# Substitutions in a minibinder against a folate pathway pyrophosphokinase

The target was 2-amino-4-hydroxy-6-hydroxymethyldihydropteridine pyrophosphokinase from Rhodospirillaceae: MIFRTVHLGLGTNLGDRAANLSAALGALAGIVTLGDQSSVWETAPMHVLDQPAFLNMAVAATTDLEPLELLTRIKAIETRLGRVASVRFGPRLIDIDILALGEETIESEILTLPHPRLCERRFVLAPLAEIALGLVVSGRTVAALLTRLPAEGDTARCVGTLDSLAPNLADAL

The starting design was a 65-residue minibinder: SEELQRQLEREIEERRQKLIALFERVYPEEMDPNDPEEVKRLADVFEMIFEAQVQSLREKYARLQ

This is the structural model for those sequences.
Amino acid sequence: MIFRTVHLGLGTNLGDRAANLSAALGALAGIVTLGDQSSVWETAPMHVLDQPAFLNMAVAATTDLEPLELLTRIKAIETRLGRVASVRFGPRLIDIDILALGEETIESEILTLPHPRLCERRFVLAPLAEIALGLVVSGRTVAALLTRLPAEGDTARCVGTLDSLAPNLADAL
Amino acid sequence: SEELQRQLEREIEERRQKLIALFERVYPEEMDPNDPEEVKRLADVFEMIFEAQVQSLREKYARLQ
Repeated sequence: MIFRTVHLGLGTNLGDRAANLSAALGALAGIVTLGDQSSVWETAPMHVLDQPAFLNMAVAATTDLEPLELLTRIKAIETRLGRVASVRFGPRLIDIDILALGEETIESEILTLPHPRLCERRFVLAPLAEIALGLVVSGRTVAALLTRLPAEGDTARCVGTLDSLAPNLADAL
Repeated sequence: SEELQRQLEREIEERRQKLIALFERVYPEEMDPNDPEEVKRLADVFEMIFEAQVQSLREKYARLQ
């Protein structure tokens, strides 16, 4: 078995958004060993007022799963957590994206690592910087990528830790 | 309590120093340290990350008392 660090992005903009993130982390714990978790960040869509704001976070984990098997299991989690209210084009409750897996470079029809589009977006880079500032993606650190983002575009604001937004009620008893 | 407040302040300062050291280690070769705009953008990223970490610490300590 070869264990590698994986960095995952989580996003949700529908339903109880903090609960969706908690459910996703709970499901991920069944397939990877969770490590550092970022705070929760909210993005406000600048040009589309009808869309709900996203909550995003980044998570580091350890896995021995091969890249395509990891992707398959993640897609199963998304389907399971998102089945409750979907019609054919209905909104998804949770997105779970593989941002980087160790030093893997993969280009295939169903998986490209490091993720080619999300690692250039503020809603990914801000939470990722909180837990992996020095991670190198496509030849640049997360710090450099975040620093070089255009001043205009999507915003990201830290809204607190997941524990503060979705406290564990069982511990309160 | 005053003890928890002092402990929080120590942890904030420890986090600041750790973050400074991390930024110094990951400072990109492509950034010009004599370009005031690049220096400002880097400082802005530092402050954004530091503020998030401080908020997380404050939430932790608020739950203690």

The site combined a hydrophobic patch, including the target's Trp41, Leu133 and Leu146, with polar surroundings that included Arg140, Thr161 and Asp163. The binder laid two helices across it. All structures and binding outcomes here were computed, not measured.

## Ile49Phe and Gln53Phe

Together, Ile49Phe and Gln53Phe were predicted to destabilize the complex severely. In the binder's second helix, Ile49 had rested against the target's Ala129 and Glu130, while Gln53 grazed Glu130. The mutant could not be placed reliably. Two aromatic rings may have crowded this spot, though neither could be blamed individually.

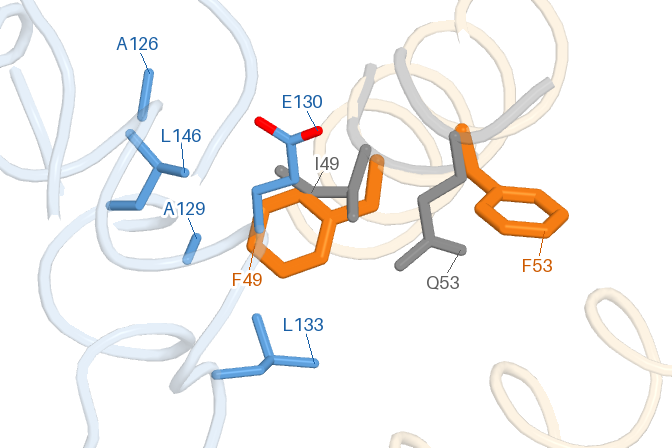
Ile49Phe and Gln53Phe overlaid on the earlier pose near the target's Ala129, Glu130 and Leu133, with old side chains gray, new ones orange and target residues blue. Dashes in these pictures mark polar contacts in a single prediction; the text counts only contacts that most of the models share.

## Glu14Gln and Glu37Asp

The pairing of Glu14Gln and Glu37Asp was predicted to boost binding, and both were kept. Neither position, one in each helix, touched the target consistently before or after, so the contacts did not explain the gain.

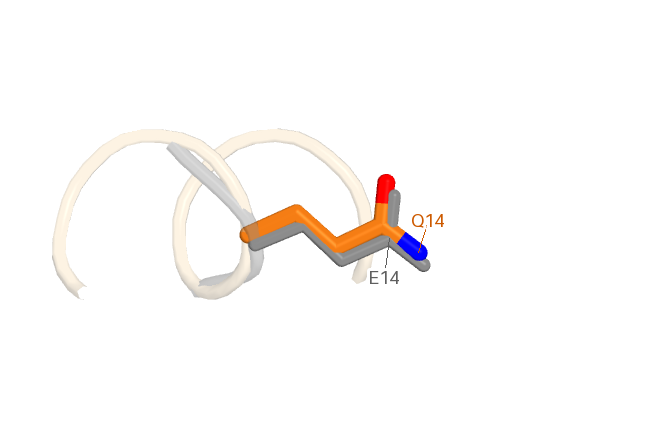
Glu14Gln, with no target residue close enough to draw.

## Ser56Ala

Ser56Ala was predicted to stabilize the complex and was carried forward. Both side chains only brushed the target's Ser39 and Thr161. Alanine favors helices more than serine does, so it may have steadied the second helix.

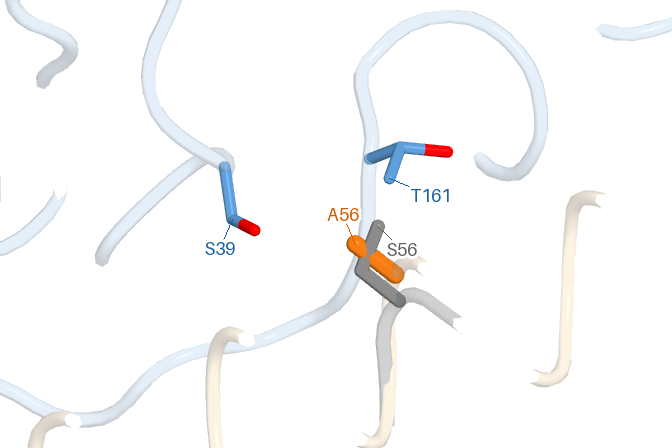
Ser56Ala beside the target's Ser39 and Thr161.

## Glu30Tyr

Glu30Tyr sharply diminished predicted binding. The glutamate, at the end of the first helix, had formed a salt bridge with the target's Arg140, and the mutant had no dependable pose. A bulky, neutral ring was probably a poor replacement for a carboxylate at this polar edge.

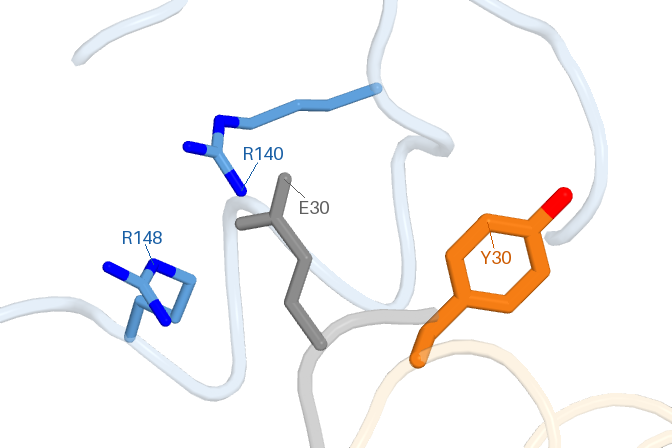
Glu30Tyr overlaid on the earlier pose, near the target's Arg140 and Arg148.

## Phe23Ile and Met48Gln

With Phe23Ile and Met48Gln, predicted binding was essentially unchanged, and neither was kept. Ile23 lost the phenylalanine's contact with the target's Leu133, which the binder's Leu22 picked up. Gln48 retained methionine's contact with the target's Trp41, gave up Ala126 and Leu146, and hydrogen-bonded to the Ala156 backbone. These exchanges may have balanced out.

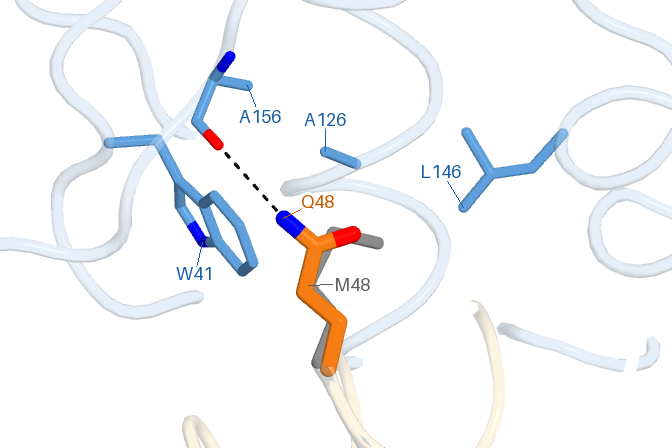
Met48Gln among the target's Trp41, Ala126, Leu146 and Ala156.

## Glu59Arg

Glu59Arg was predicted to destabilize the complex greatly. Late in the second helix, Glu59 had hydrogen-bonded to the target's Thr161 backbone and to the Thr161 and Ser164 side chains. The mutant's placement was uncertain. Arginine's side chain donates hydrogen bonds rather than accepting them, so it probably could not take over that network.

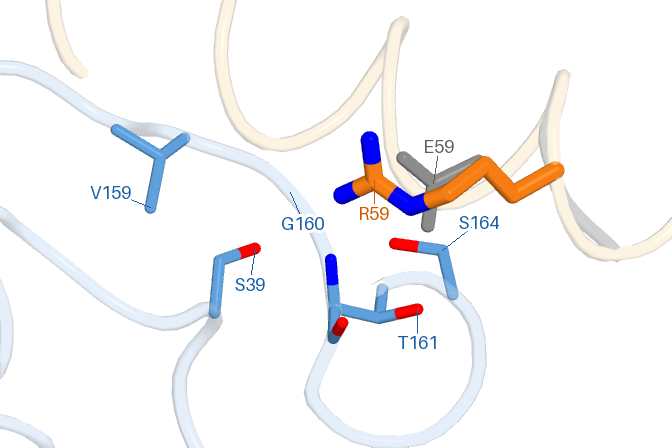
Glu59Arg overlaid on the earlier pose, near the target's Thr161 and Ser164.

## Met31Ile

Met31Ile was predicted to boost binding substantially, and this mutant became the best design so far. In the loop between the helices, methionine had leaned on the target's Thr147, whereas isoleucine only skimmed Thr147 and Arg148.

Elsewhere, the binder's Leu22 gained contact with the target's Leu133 and Gly134, and Glu30 with Thr141. The binder's Phe23, Val45 and Met48 lost Leu133, Thr147 and Leu146, respectively. The shorter, branched side chain may have let the loop and helices settle differently.

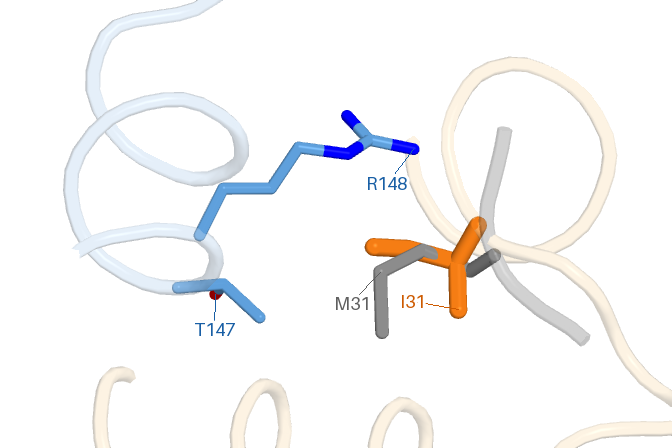
Met31Ile beside the target's Thr147 and Arg148.

## Lys40Gln

Lys40Gln made no appreciable difference to predicted binding and was not retained. Neither side chain at this second-helix position made lasting contact with the target.

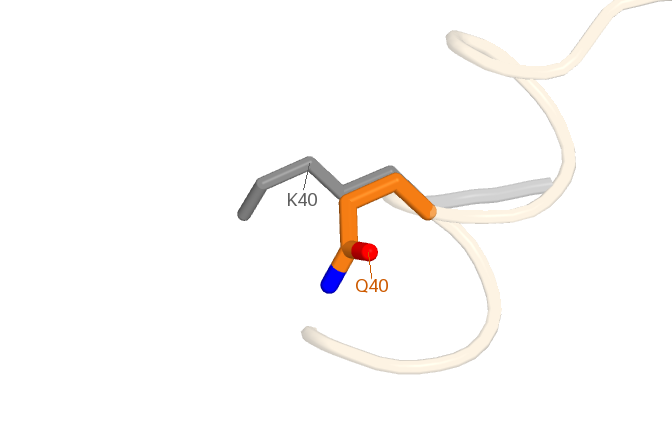
Lys40Gln, with no target residue within drawing range.

## Leu42Ala

Leu42Ala was predicted to diminish binding. From the second helix, leucine had covered the target's Ala143 and Thr147, but alanine only just reached Thr147. Although some packing returned elsewhere, the binder's Phe46 lost Leu133 and Ala143, and Glu30 lost a hydrogen bond to the Thr141 backbone. Leucine's bulk apparently supported its neighbors as well.

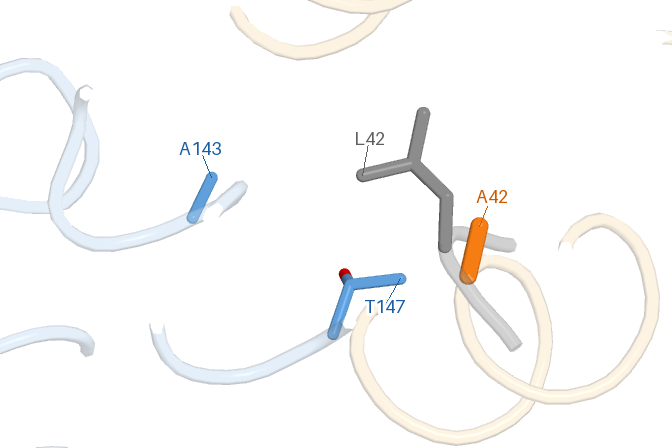
Leu42Ala facing the target's Ala143 and Thr147.

## Phe46Tyr

The Phe46Tyr mutant was predicted to form a less stable complex. Both rings, a turn beyond the binder's Leu42, lay against the target's Leu133 and Ala143, so no lost contact accounted for this. The added hydroxyl may have been costly in these nonpolar surroundings.

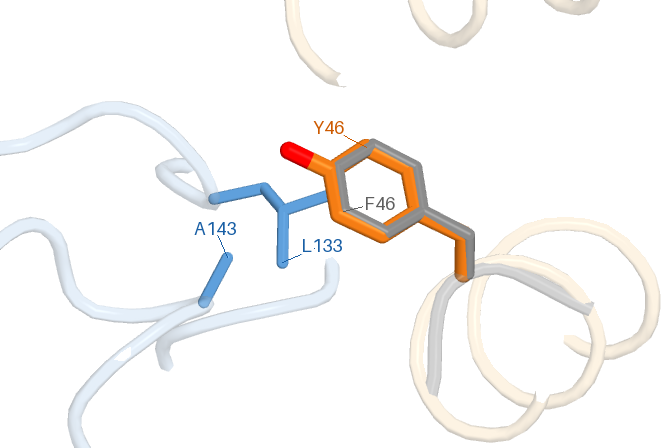
Phe46Tyr against the target's Leu133 and Ala143.

## Gln53His

Predicted binding fell with Gln53His. Histidine preserved the glutamine's hydrogen bond to the target's Glu130 backbone and added packing against that residue. However, amid other shifts, the binder's Phe46 lost Leu133 and Ala143, and Leu22 lost Gly134. A ring here may have nudged the binder out of its better fit.

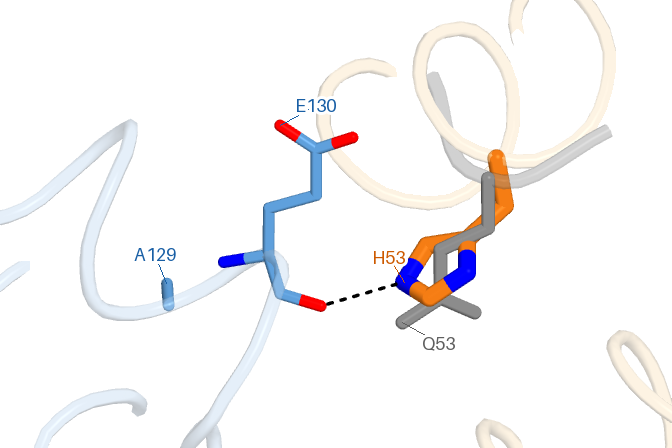
Gln53His near the target's Ala129 and Glu130.

## Met48Leu and Val54Ala

Combining Met48Leu with Val54Ala was predicted to destabilize the complex. Leucine met the target's Trp41 as methionine had, and position 54, further along the same helix, had no persistent target contact in either form. Elsewhere, the binder's Phe23 regained Leu133, but Phe46 lost Leu133 and Ala143, and Ile49 lost Glu130.

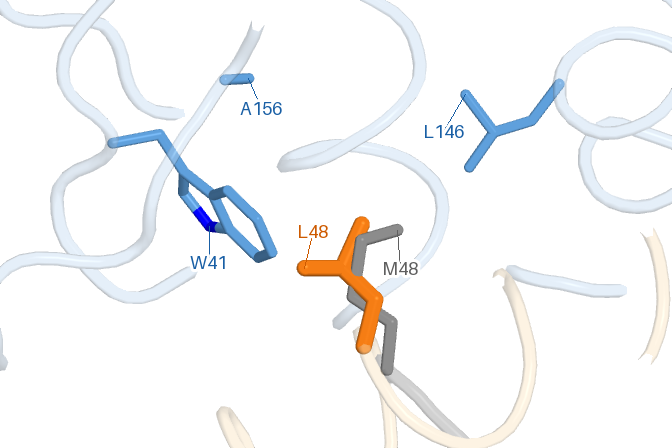
Met48Leu near the target's Trp41, Leu146 and Ala156.

## Met48Leu

On its own, Met48Leu left predicted binding about level and was not adopted. Contact with the target's Trp41 was preserved. This implicated Val54Ala, alone or in combination, in the previous loss, perhaps because valine supported the binder's own fold.

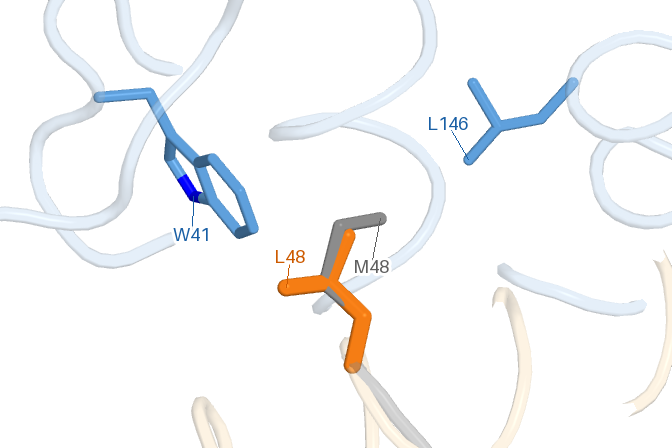
Met48Leu beside the target's Trp41 and Leu146.

## Glu29Ala and Lys40Gln

Glu29Ala with Lys40Gln was predicted to diminish binding markedly. Neither position engaged the target steadily, before or after. Packing shifted nonetheless: some earlier contacts returned, while the binder's Leu22, Leu42 and Phe46 lost Gly134, Thr147 and Leu133, respectively. Since Lys40Gln alone had been neutral, suspicion fell on Glu29Ala or the pairing, possibly acting through the end of the first helix.

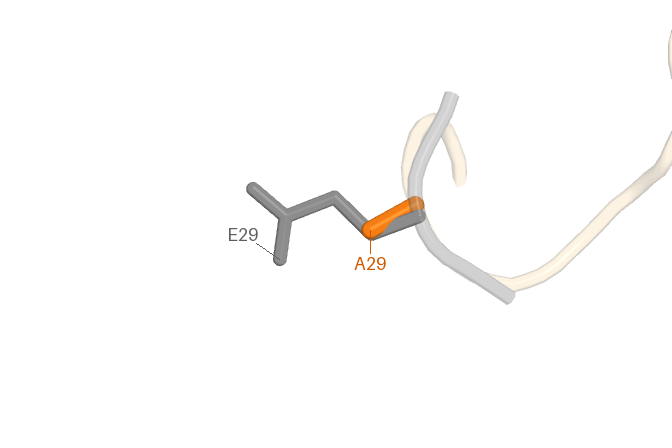
Glu29Ala, with no target residue near enough to show.

## Phe46Leu and Ala56Gly

Phe46Leu and Ala56Gly together lowered the predicted stability of the complex. Leu46 held the target's Leu133 but no longer reached Ala143. Gly56 kept a faint contact with Thr161 and lost alanine's with Ser39 and Glu130. The binder's Leu42 also lost Thr147, and Arg63 its salt bridge to Asp163. A smaller hydrophobic side chain or a more flexible helix could each have contributed.

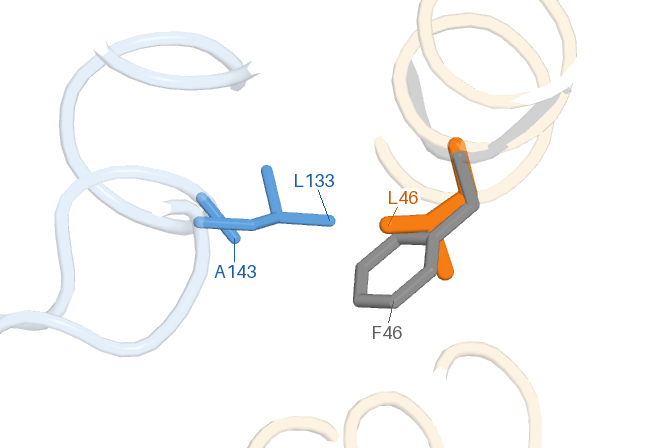
Phe46Leu facing the target's Leu133 and Ala143.

## Glu30Met

A large drop in predicted binding followed Glu30Met, and the mutant had no trustworthy pose. In the best design so far, Glu30 hydrogen-bonded to the backbone and side chain of the target's Thr141, lay against Ala144, and bonded to Arg148 through its own backbone. Methionine, like tyrosine earlier, lacked the carboxylate, which suggested that this group mattered even as its partners changed.

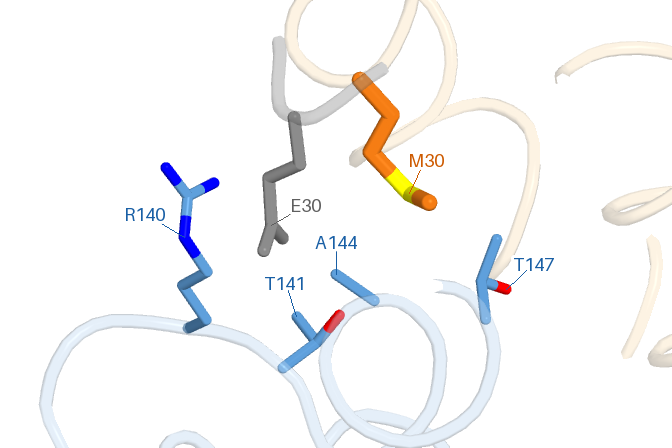
Glu30Met overlaid on the earlier pose, near the target's Arg140, Thr141, Ala144 and Thr147.

## Arg41Glu

Arg41Glu was predicted to destabilize the complex heavily, and no reliable placement emerged. The binder's Arg41, early in the second helix, had hydrogen-bonded to the backbone of the target's Thr147. That residue lies near the end of a helix, where exposed carbonyls would be expected to suit a positive donor and disfavor a carboxylate.

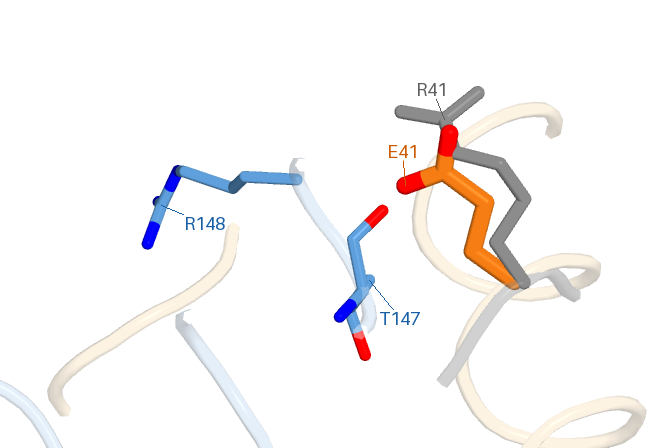
Arg41Glu overlaid on the earlier pose, near the target's Thr147 and Arg148.

## The final design

The best design overall carried Glu14Gln, Met31Ile, Glu37Asp and Ser56Ala: SEELQRQLEREIEQRRQKLIALFERVYPEEIDPNDPDEVKRLADVFEMIFEAQVQALREKYARLQ

Its interface was modelled with confidence, and it was predicted to bind far better than the starting design.

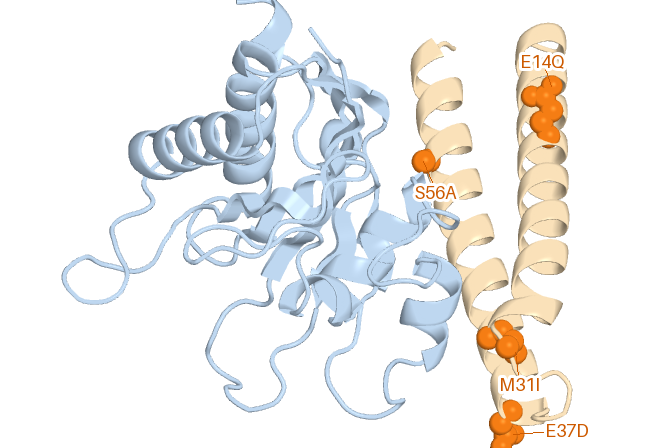
The final complex, with the target pale blue, the binder pale orange and the substituted side chains as orange spheres.

## What this target wants from a binder

The predictions favored a hydrophobic face on the second helix: Leu42 against the target's Ala143 and Thr147, Phe46 against Leu133 and Ala143, and Ile49 among Trp41, Ala129, Glu130 and Leu133. The binder's Leu22, Val26, Val45 and Ala52 extended this surface but were never varied. Position 48 accepted methionine or leucine.

Around that face, they favored glutamate at position 30 for the target's Thr141, glutamate at 59 for Thr161 and Ser164, arginine at 41 for the Thr147 backbone, and glutamine at 53 for the Glu130 backbone. Untested salt bridges joined the binder's Glu38 and Arg63 to the target's Arg148 and Asp163. Isoleucine at 31 and alanine at 56 were preferred despite little direct contact, as was the pairing of Gln14 and Asp37.

The predictions argued against removing the charge at 30, reversing it at 41 or 59, shrinking Leu42, adding a hydroxyl to Phe46, or introducing rings around 49 and 53. They also suggested caution with Glu29 and Val54, which seemed to matter without steadily touching the target.